# Nanobody variants against a polymerase beta nucleotidyltransferase domain

The target was a polymerase beta nucleotidyltransferase domain-containing protein from Clostridia.

Target sequence: MGKKEEKAFNFVIDKLKNDENNISIMLVGSAKCKNLADENLSINDIDLFIIRRNQISDQIREFSSYFGVDFDINYFSIESANRYIERGEKFFVKAISNPVVVFEREEVSESIIEKCKIMYDKINKNNKKEVF

Starting nanobody, numbered sequentially rather than by an antibody scheme: EVQLVESGGGLVQAGGSLRLSCAASGFTYEWYYMGWYRQAPGKQRVVVAPILVFGSADYPDSVKGRFTISRDNAKNTVYLQMNSLKPEDTAVYYCAKGLSSDGPSAHWGQGTQVTVSS

Modelled complex:
């Protein structure tokens, strides 16, 4: 049943939208919307990556539960996102190479996603040397 | 009308503690980013304790481990617990709602003076 998951998701997204500093909200991991609705996936954990206009720490990680649904929320600034990409941080680069952009206040997501795709391809090519 | 009223400031010896309160009214406060800012004499106002909408705080290194922001939804009140105070913490402390960390034009309280003597 997706009713509690939908209710929890909408509640969390609505609260996140009310913070003007949150400029992009991305759904990552196995909880992507379409697959969530059509598959019997475990909905133990909805993973969100948030891009903030400004932030003191490079990453804030927050675990929350609403209506019996668990959320794993990671917050980054534009600057820290770029640093994670430049360093090739796999957890970030993989997650943001193919996200669902749920909400965007400023057009920052496309650039970050494209940079992540390029870096992810680079990491994968370096790990696979081709012989013929 | 949005109102934010700070209280709890005063004069304290270095190493001491203070608890600031911010009473909020005129909006649905649990839906908003809130935080504490401070302004030392001759300096720009800087963030010291933002609290995200789900309750996580993000402290600068200068106060991390010494300051704690908290929220009491039943009382529509945000608190700042300040421990191990230093003379460098001397400033007017402001409560704010709806601010991004770049210091936008949200609503501010009138401030409460904190003075830490050596």
């Amino acid at each position: 049943m997706g009713k509690k998951e939908e209710k929890a998701f909408n509640f969390v997204i609505d609260k996140l939208k009310n913070d003007e500093n949150n400029i992009s909200i991305m759904l990552v991991g196995s909880a992507k919307c379409k697959n969530l609705a059509d598959e019997n996936l475990s909905i133990n954990d909805i993973d969100l990556f948030i891009i903030r206009r400004n932030q003191i720490s490079d990453q804030i990680r927050e675990f929350s539960s609403y209506f019996g649904v668990d959320f794993d929320i990671n917050y980054f600034s534009i600057e820290s996102a770029n640093r994670y990409i430049e360093r090739g941080e796999k957890f970030f680069v993989k997650a943001i190479s193919n996200p669902v952009v749920v909400f965007e206040r400023e057009e920052v997501s496309e650039s970050i996603i494209e940079k992540c795709k390029i870096m992810y391809d680079k990491i994968n090519k370096n790990n696979k040397k081709e012989v013929f | 009308e949005v109102q934010l009223v700070e209280s709890g400031g005063g004069l304290v010896q270095a190493g001491g503690s203070l608890r600031l309160s911010c009473a909020a009214s005129g909006f649905t406060y649990e839906w908003y980013y809130m935080g504490w800012y401070r302004q030392a004499p001759g300096k720009q106002r800087v963030v010291v304790a933002p609290i995200l909408v789900f309750g996580s705080a993000d402290y600068p290194d200068s106060v991390k481990g010494r300051f704690t922001i908290s929220r009491d939804n039943a009382k529509n009140t945000v608190y700042l617990q300040m421990n191990s105070l230093k003379p460098e913490d001397t400033a007017v402390y402001y409560c704010a709602k709806g601010l991004s960390s770049d210091g936008p034009s949200a609503h501010w309280g009138q401030g409460t003076q904190v003075t830490v003597s050596s």

Binding was never measured, and all structures and outcomes described here were computed predictions.

## CDR3, CDR1 and the base of CDR2

The first mutant carried L99E in CDR3, where the binder's leucine had made no consistent contact with the target. Predicted affinity increased, and the mutant became the incumbent, the design on which further changes were made and against which they were judged. E99 rested against target N21. A carboxylate probably suited this polar loop better than a hydrophobic side chain with no partner.

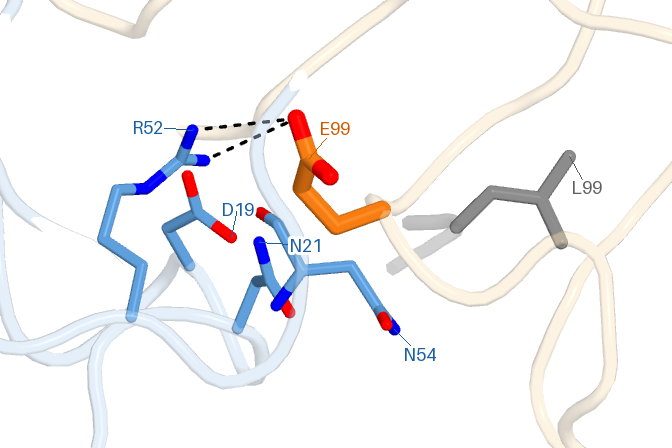
L99E near target D19, N21, R52 and N54, with the old side chain in gray, the new one in orange and target residues in blue. In every panel, a dashed line is a polar contact in that particular model; the discussion ignores those that don't recur across predictions.

W31Y/P50S altered CDR1 and CDR2 together. Binder W31 had lain against target F11, D14 and K15, and binder P50 against target I56. The modelled interface deteriorated sharply, and the mutant could not be placed reliably on the target. Tyrosine offers less ring surface than tryptophan and serine is more polar than proline, so either change could have cost nonpolar contact.

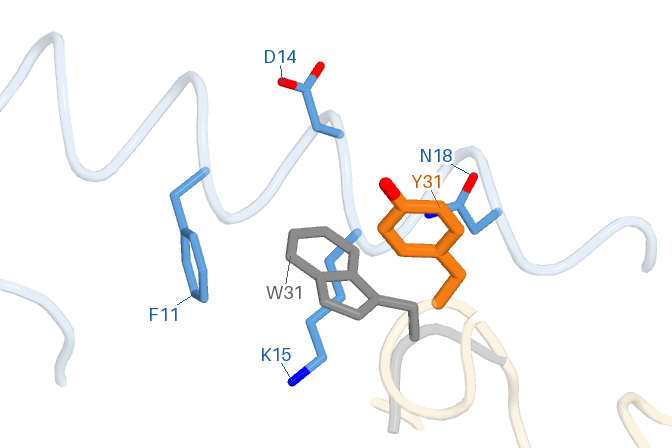
W31Y, overlaid on the earlier design's pose, beside target F11, D14, K15 and N18.

E99Y put an aromatic ring in place of the CDR3 glutamate that touched target N21. This mutant was predicted to bind far more weakly than the incumbent. No well-defined complex emerged. The loss of negative charge, the bulk of the ring or both may have been unsuitable beside this polar loop.

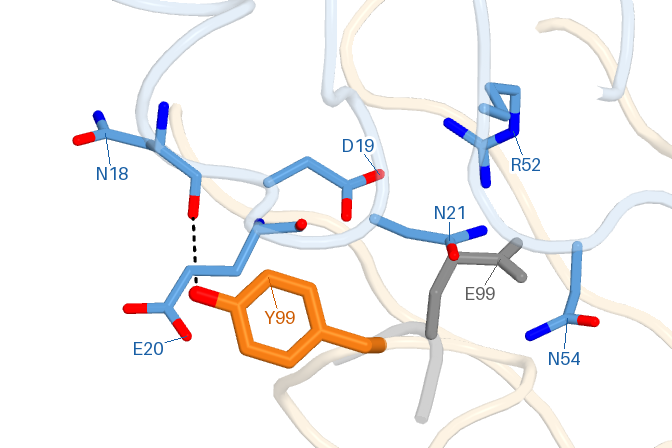
E99Y with target N18, D19, E20, N21, R52 and N54.

## CDR2 and the far end of CDR3

L52I/D58E made two conservative changes in CDR2. Binder L52 had contacted target I60 and Y75. Binder D58 had hydrogen-bonded to the backbone of target I56 and S57 and to the S57 side chain, while also touching I60. The pair underperformed badly in silico, leaving the binding mode unresolved. Backbone hydrogen bonds demand precise geometry, which an extra methylene could upset, although isoleucine's branching near the main chain might equally have been responsible.

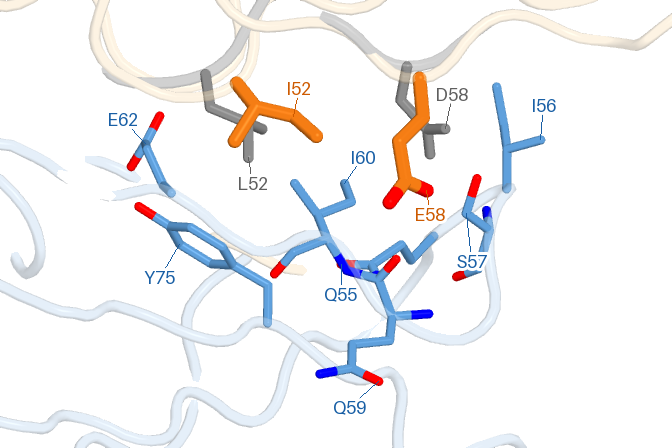
L52I/D58E, superposed on the earlier design's pose, with target residues including I56, S57, I60 and Y75.

F54I changed a single CDR2 residue, whose ring had been surrounded by target V12, K15, L16, E62, Y66 and I73. Predicted affinity decreased steeply, and no dependable arrangement of the two chains was obtained. Isoleucine is also hydrophobic, so this largely nonpolar site between helix and strands seemed to require the reach or flat shape of the ring as well.

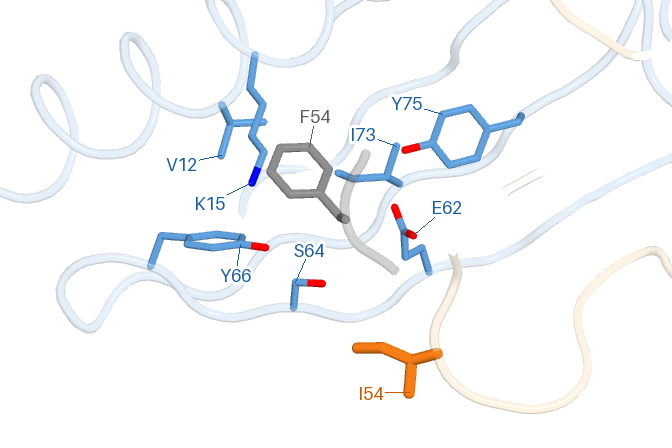
F54I, overlaid on the earlier design's pose, among target residues including V12, K15, Y66 and I73.

In CDR3, S105K replaced a serine that had formed a hydrogen bond with target E20. Predicted affinity was essentially unchanged, and the incumbent was retained. K105 found no lasting partner, despite carrying the opposite charge to E20. The flexible lysine may have remained in solvent, and the serine's hydrogen bond apparently contributed little.

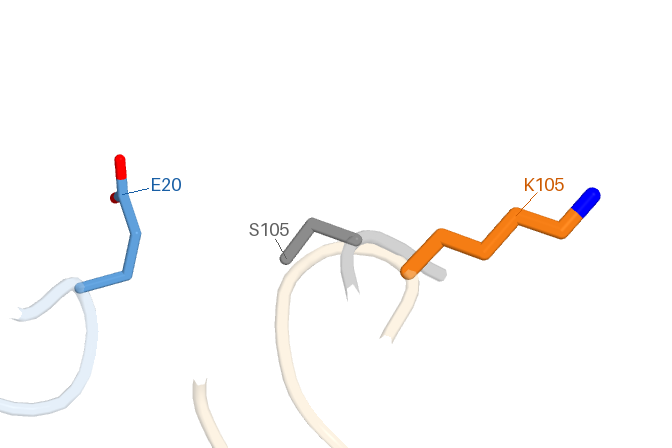
S105K shown with target E20.

## CDR1 and binder positions 54 and 99

Y33L exchanged a CDR1 tyrosine, which had leaned on target D19, for a smaller aliphatic residue. The modelled interface improved, and the change was carried forward alongside L99E. L33 still touched D19, so the contacts alone did not explain the gain. A less bulky side chain may have let CDR1 settle more easily against the target loop.

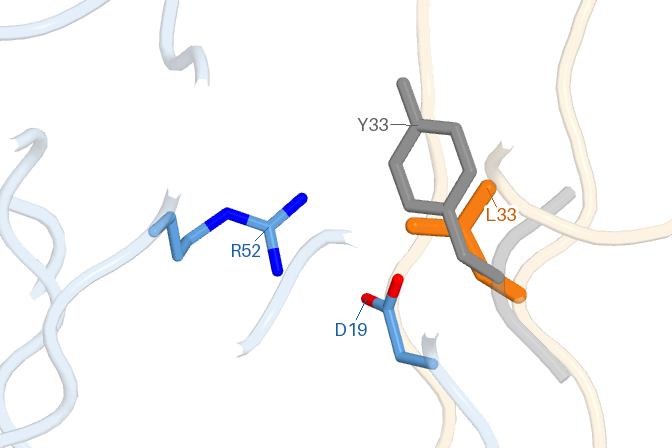
Y33L beside target D19 and R52.

F54R/E99Y combined changes in CDR2 and CDR3. Binder F54 had sat among target V12, K15, L16, Y66 and I73, and binder E99 against target N21. The combination was expected to reduce affinity and was not kept. The nanobody docked differently, with R54 on target C33 and Y99 against target I13 and V102, the latter also through a hydrogen bond between backbones. A charged residue was probably a poor match for the nonpolar site, though either change could have prompted the move.

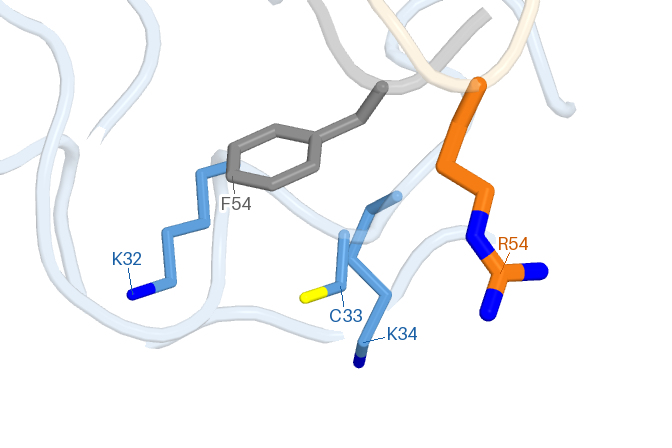
F54R near target K32, C33 and K34, with the earlier binder superposed on the mutant's pose.

W31Y/E99Y placed tyrosines in CDR1 and CDR3, where binder W31 had touched target D14 and K15 and binder E99 had touched target N21. The result was a large decrease in predicted affinity, with no trustworthy placement of the nanobody. Because E99Y alone had done similar harm in an earlier background, this mutant said little about W31Y itself.

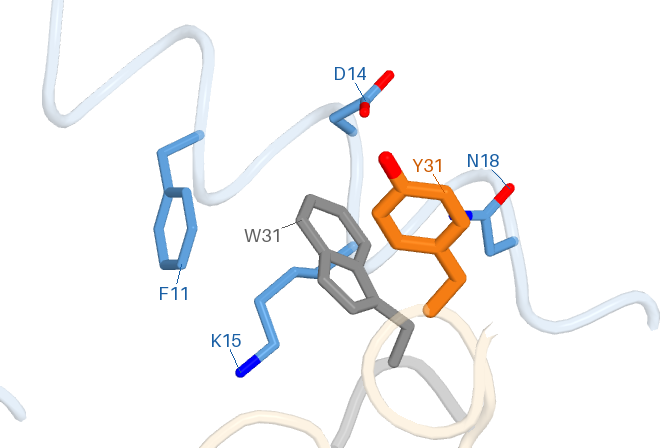
W31Y with target F11, D14, K15 and N18.

E30W/L33A enlarged one CDR1 side chain and trimmed another. Binder E30 had made a backbone hydrogen bond to target K15, and binder L33 had rested on target D19. This mutant outperformed the incumbent in silico and replaced it. W30 preserved the hydrogen bond, A33 only grazed D19, and binder F54 gained contact with target E62. The tryptophan acquired no new partner, so a shift in how the loop sat was one plausible explanation. The contributions of the two changes could not be separated.

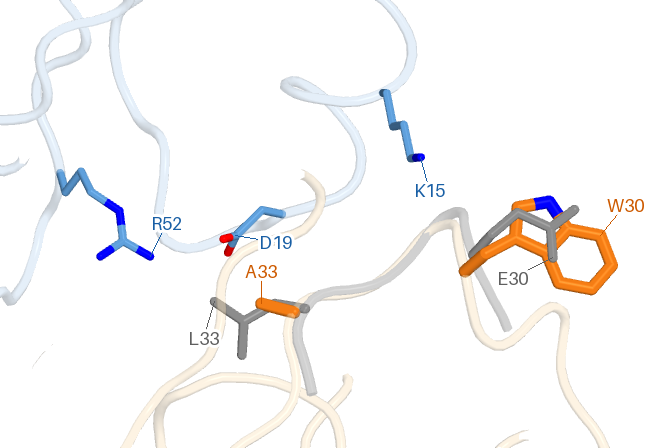
E30W/L33A alongside target K15, D19 and R52.

## The tip of CDR2 and the flanking loops

L52E/V53E introduced adjacent acidic residues into CDR2. Binder L52 had lain against target R52 and Y75, and binder V53 against target K15. Much weaker binding was predicted, and the complex lacked a reliable geometry. Nearby positive charges were evidently not enough to accommodate both glutamates. Arginine and lysine have long aliphatic stems, and these may have been the surfaces that the original hydrophobic residues used.

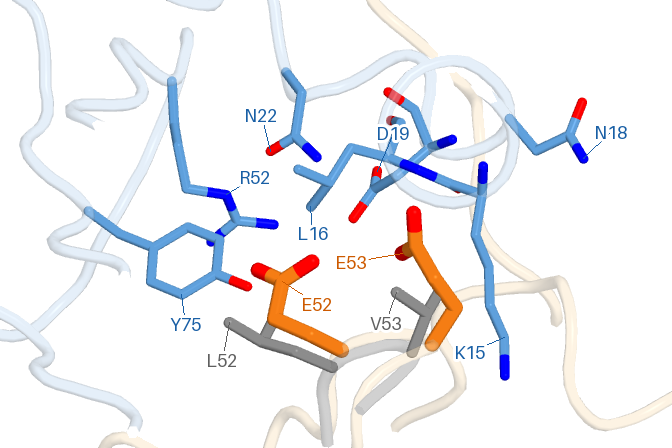
L52E/V53E, laid over the earlier design's pose, with target residues including K15, L16, R52 and Y75.

F54K substituted lysine for the CDR2 ring that contacted target V12, K15, L16, E62, Y66 and I73. The modelled interface deteriorated severely, to the point that new contacts could not be assigned. Burying an amino group among mostly nonpolar residues would carry a desolvation cost, which target E62 apparently could not repay. Lysine also lacks the broad face of the ring.

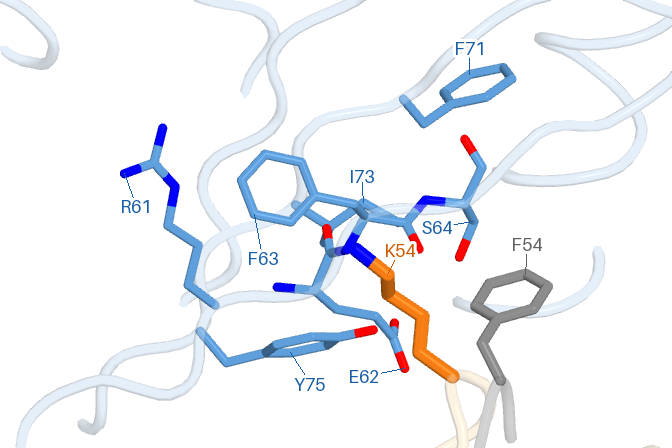
F54K, superposed on the earlier design's pose, near target residues including E62, F71, I73 and Y75.

W31Y/E99Y was then made in the incumbent carrying W30 and A33. Here binder W31 had touched target D14, K15 and N18. Binder E99 had formed a hydrogen bond with target N21 and a salt bridge with target R52, while lying close to the like charge of D19. The mutant again underperformed by a wide margin in silico and had no settled binding mode. Tyrosine cannot form that salt bridge, which offered one reason, although the smaller ring at position 31 may have added to the loss.

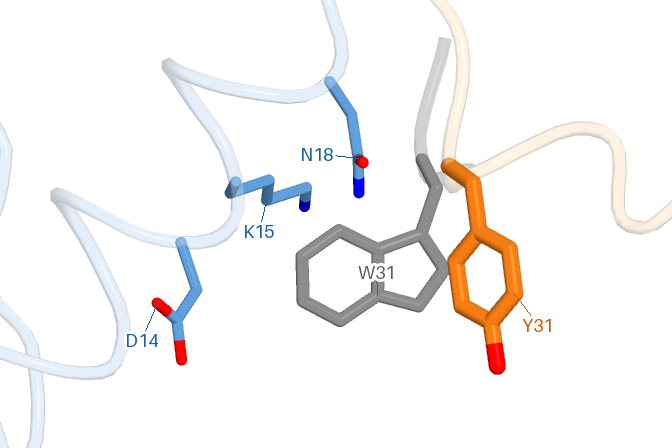
W31Y, overlaid on the earlier design's pose, next to target D14, K15 and N18.

E99R reversed the charge of the same CDR3 residue, which had engaged target N21 and R52 near D19. Predicted affinity decreased, and glutamate was retained. R99 made only glancing contact with target E20 and N21. Although the target loop is acidic, pairing with R52 and N21 seemed to be worth more than relieving any repulsion from D19.

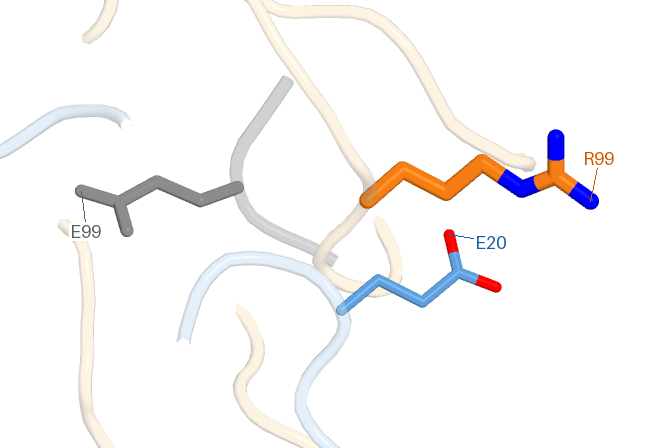
E99R and target E20, with the earlier binder laid over the mutant's pose.

F54V placed a short, branched side chain at the CDR2 position that had reached target V12, K15, L16, E62, Y66 and I73. The change was expected to reduce affinity greatly, and the nanobody's position became uncertain. Valine presumably left much of the site unfilled, in keeping with the earlier indication from isoleucine that hydrophobicity alone was insufficient.

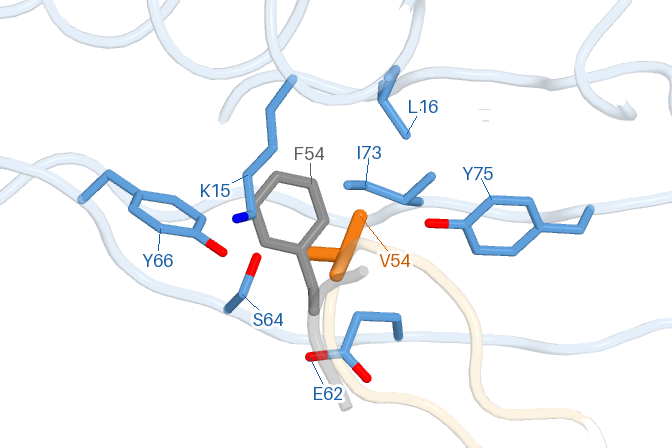
F54V among target residues including K15, L16, E62, Y66 and I73.

## The main chain of CDR2 and CDR1

L52I/G55L changed CDR2 on both sides of F54. Binder L52 had contacted target R52 and Y75, whereas binder G55 had merely brushed target E62. The mutant was predicted to bind much more weakly, and no convincing complex was found. Glycine permits turn conformations that are unfavorable for leucine, so G55L may have distorted the loop presenting F54. However, L52I had also appeared in an earlier unfavorable pair and could not be excluded as the cause.

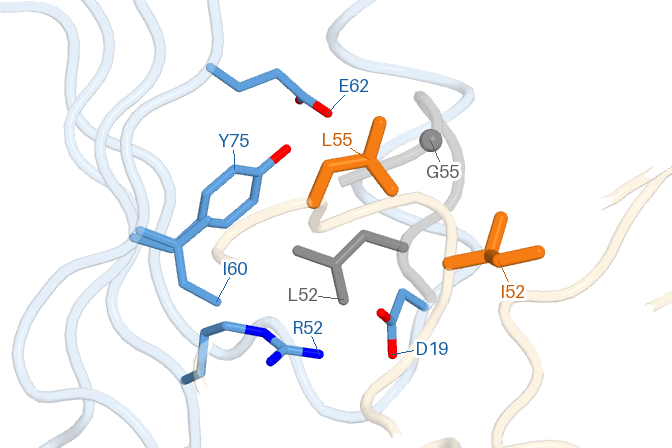
L52I/G55L, laid over the earlier design's pose, with target D19, R52, I60, E62 and Y75.

Y32H/A33P altered neighboring CDR1 residues that had made only marginal contact, binder Y32 with target N18 and binder A33 with target D19. This mutant was predicted to bind more tightly and became the incumbent. H32 now rested against N18, and P33 against D19. Binder W31 gained a backbone hydrogen bond to target N18, and binder V53 reached target L16. In exchange, binder W30 lost its backbone hydrogen bond to target K15, while W31 and F54 lost contact with target D14 and E62, respectively. Proline may have stiffened CDR1 in a suitable shape, and the compact, polar histidine may have fitted N18 better, but neither change was tested alone.

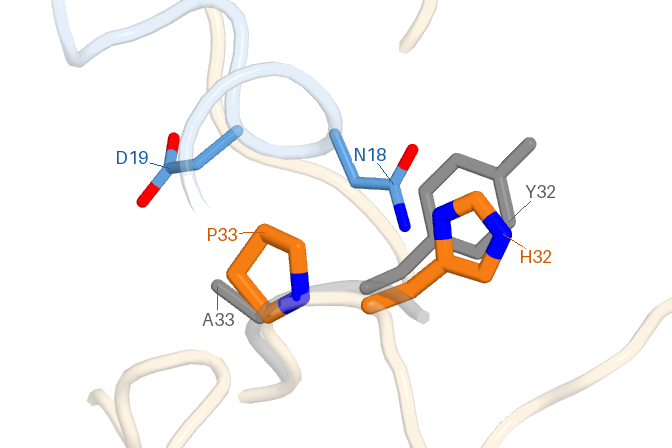
Y32H/A33P beside target N18 and D19.

## The interface as a whole

The best design overall was this last incumbent, which differed from the start by E30W/Y32H/Y33P/L99E. It far outperformed the starting nanobody in silico, although its interface was predicted with only moderate confidence.

Final sequence: EVQLVESGGGLVQAGGSLRLSCAASGFTYWWHPMGWYRQAPGKQRVVVAPILVFGSADYPDSVKGRFTISRDNAKNTVYLQMNSLKPEDTAVYYCAKGESSDGPSAHWGQGTQVTVSS

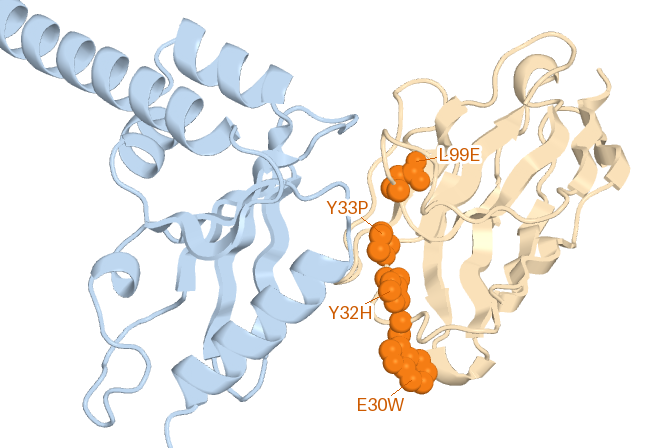
The final complex, with the target in pale blue, the binder in pale orange and side chains that differ from the start as orange spheres.

The predictions favored a binder anchored by phenylalanine at position 54, set between target V12, K15 and L16 on a helix and Y66 and I73 on the strands. Around it, the binder's hydrophobic L52 met target I60 and Y75, V53 met target L16, and V47, P50 and P60 gathered around target I56. Short polar residues supplied hydrogen bonds, from binder S56 to target E62 and from binder D58 to target I56 and S57.

In CDR1, the favored arrangement kept tryptophan at position 31 against target F11 and K15, followed by compact residues at 32 and 33 facing target N18 and D19. In CDR3, glutamate was the preferred residue tried at position 99, although it had no steady contact in the final model and its role remained an inference. Position 105 tolerated lysine without benefit.

The predictions argued most directly against branched aliphatic or positively charged residues at binder position 54, and against tyrosine or arginine at 99. They also disfavored W31Y, P50S, L52I, G55L, D58E and glutamates at 52 and 53, with the caveat that each of these was examined only alongside another change.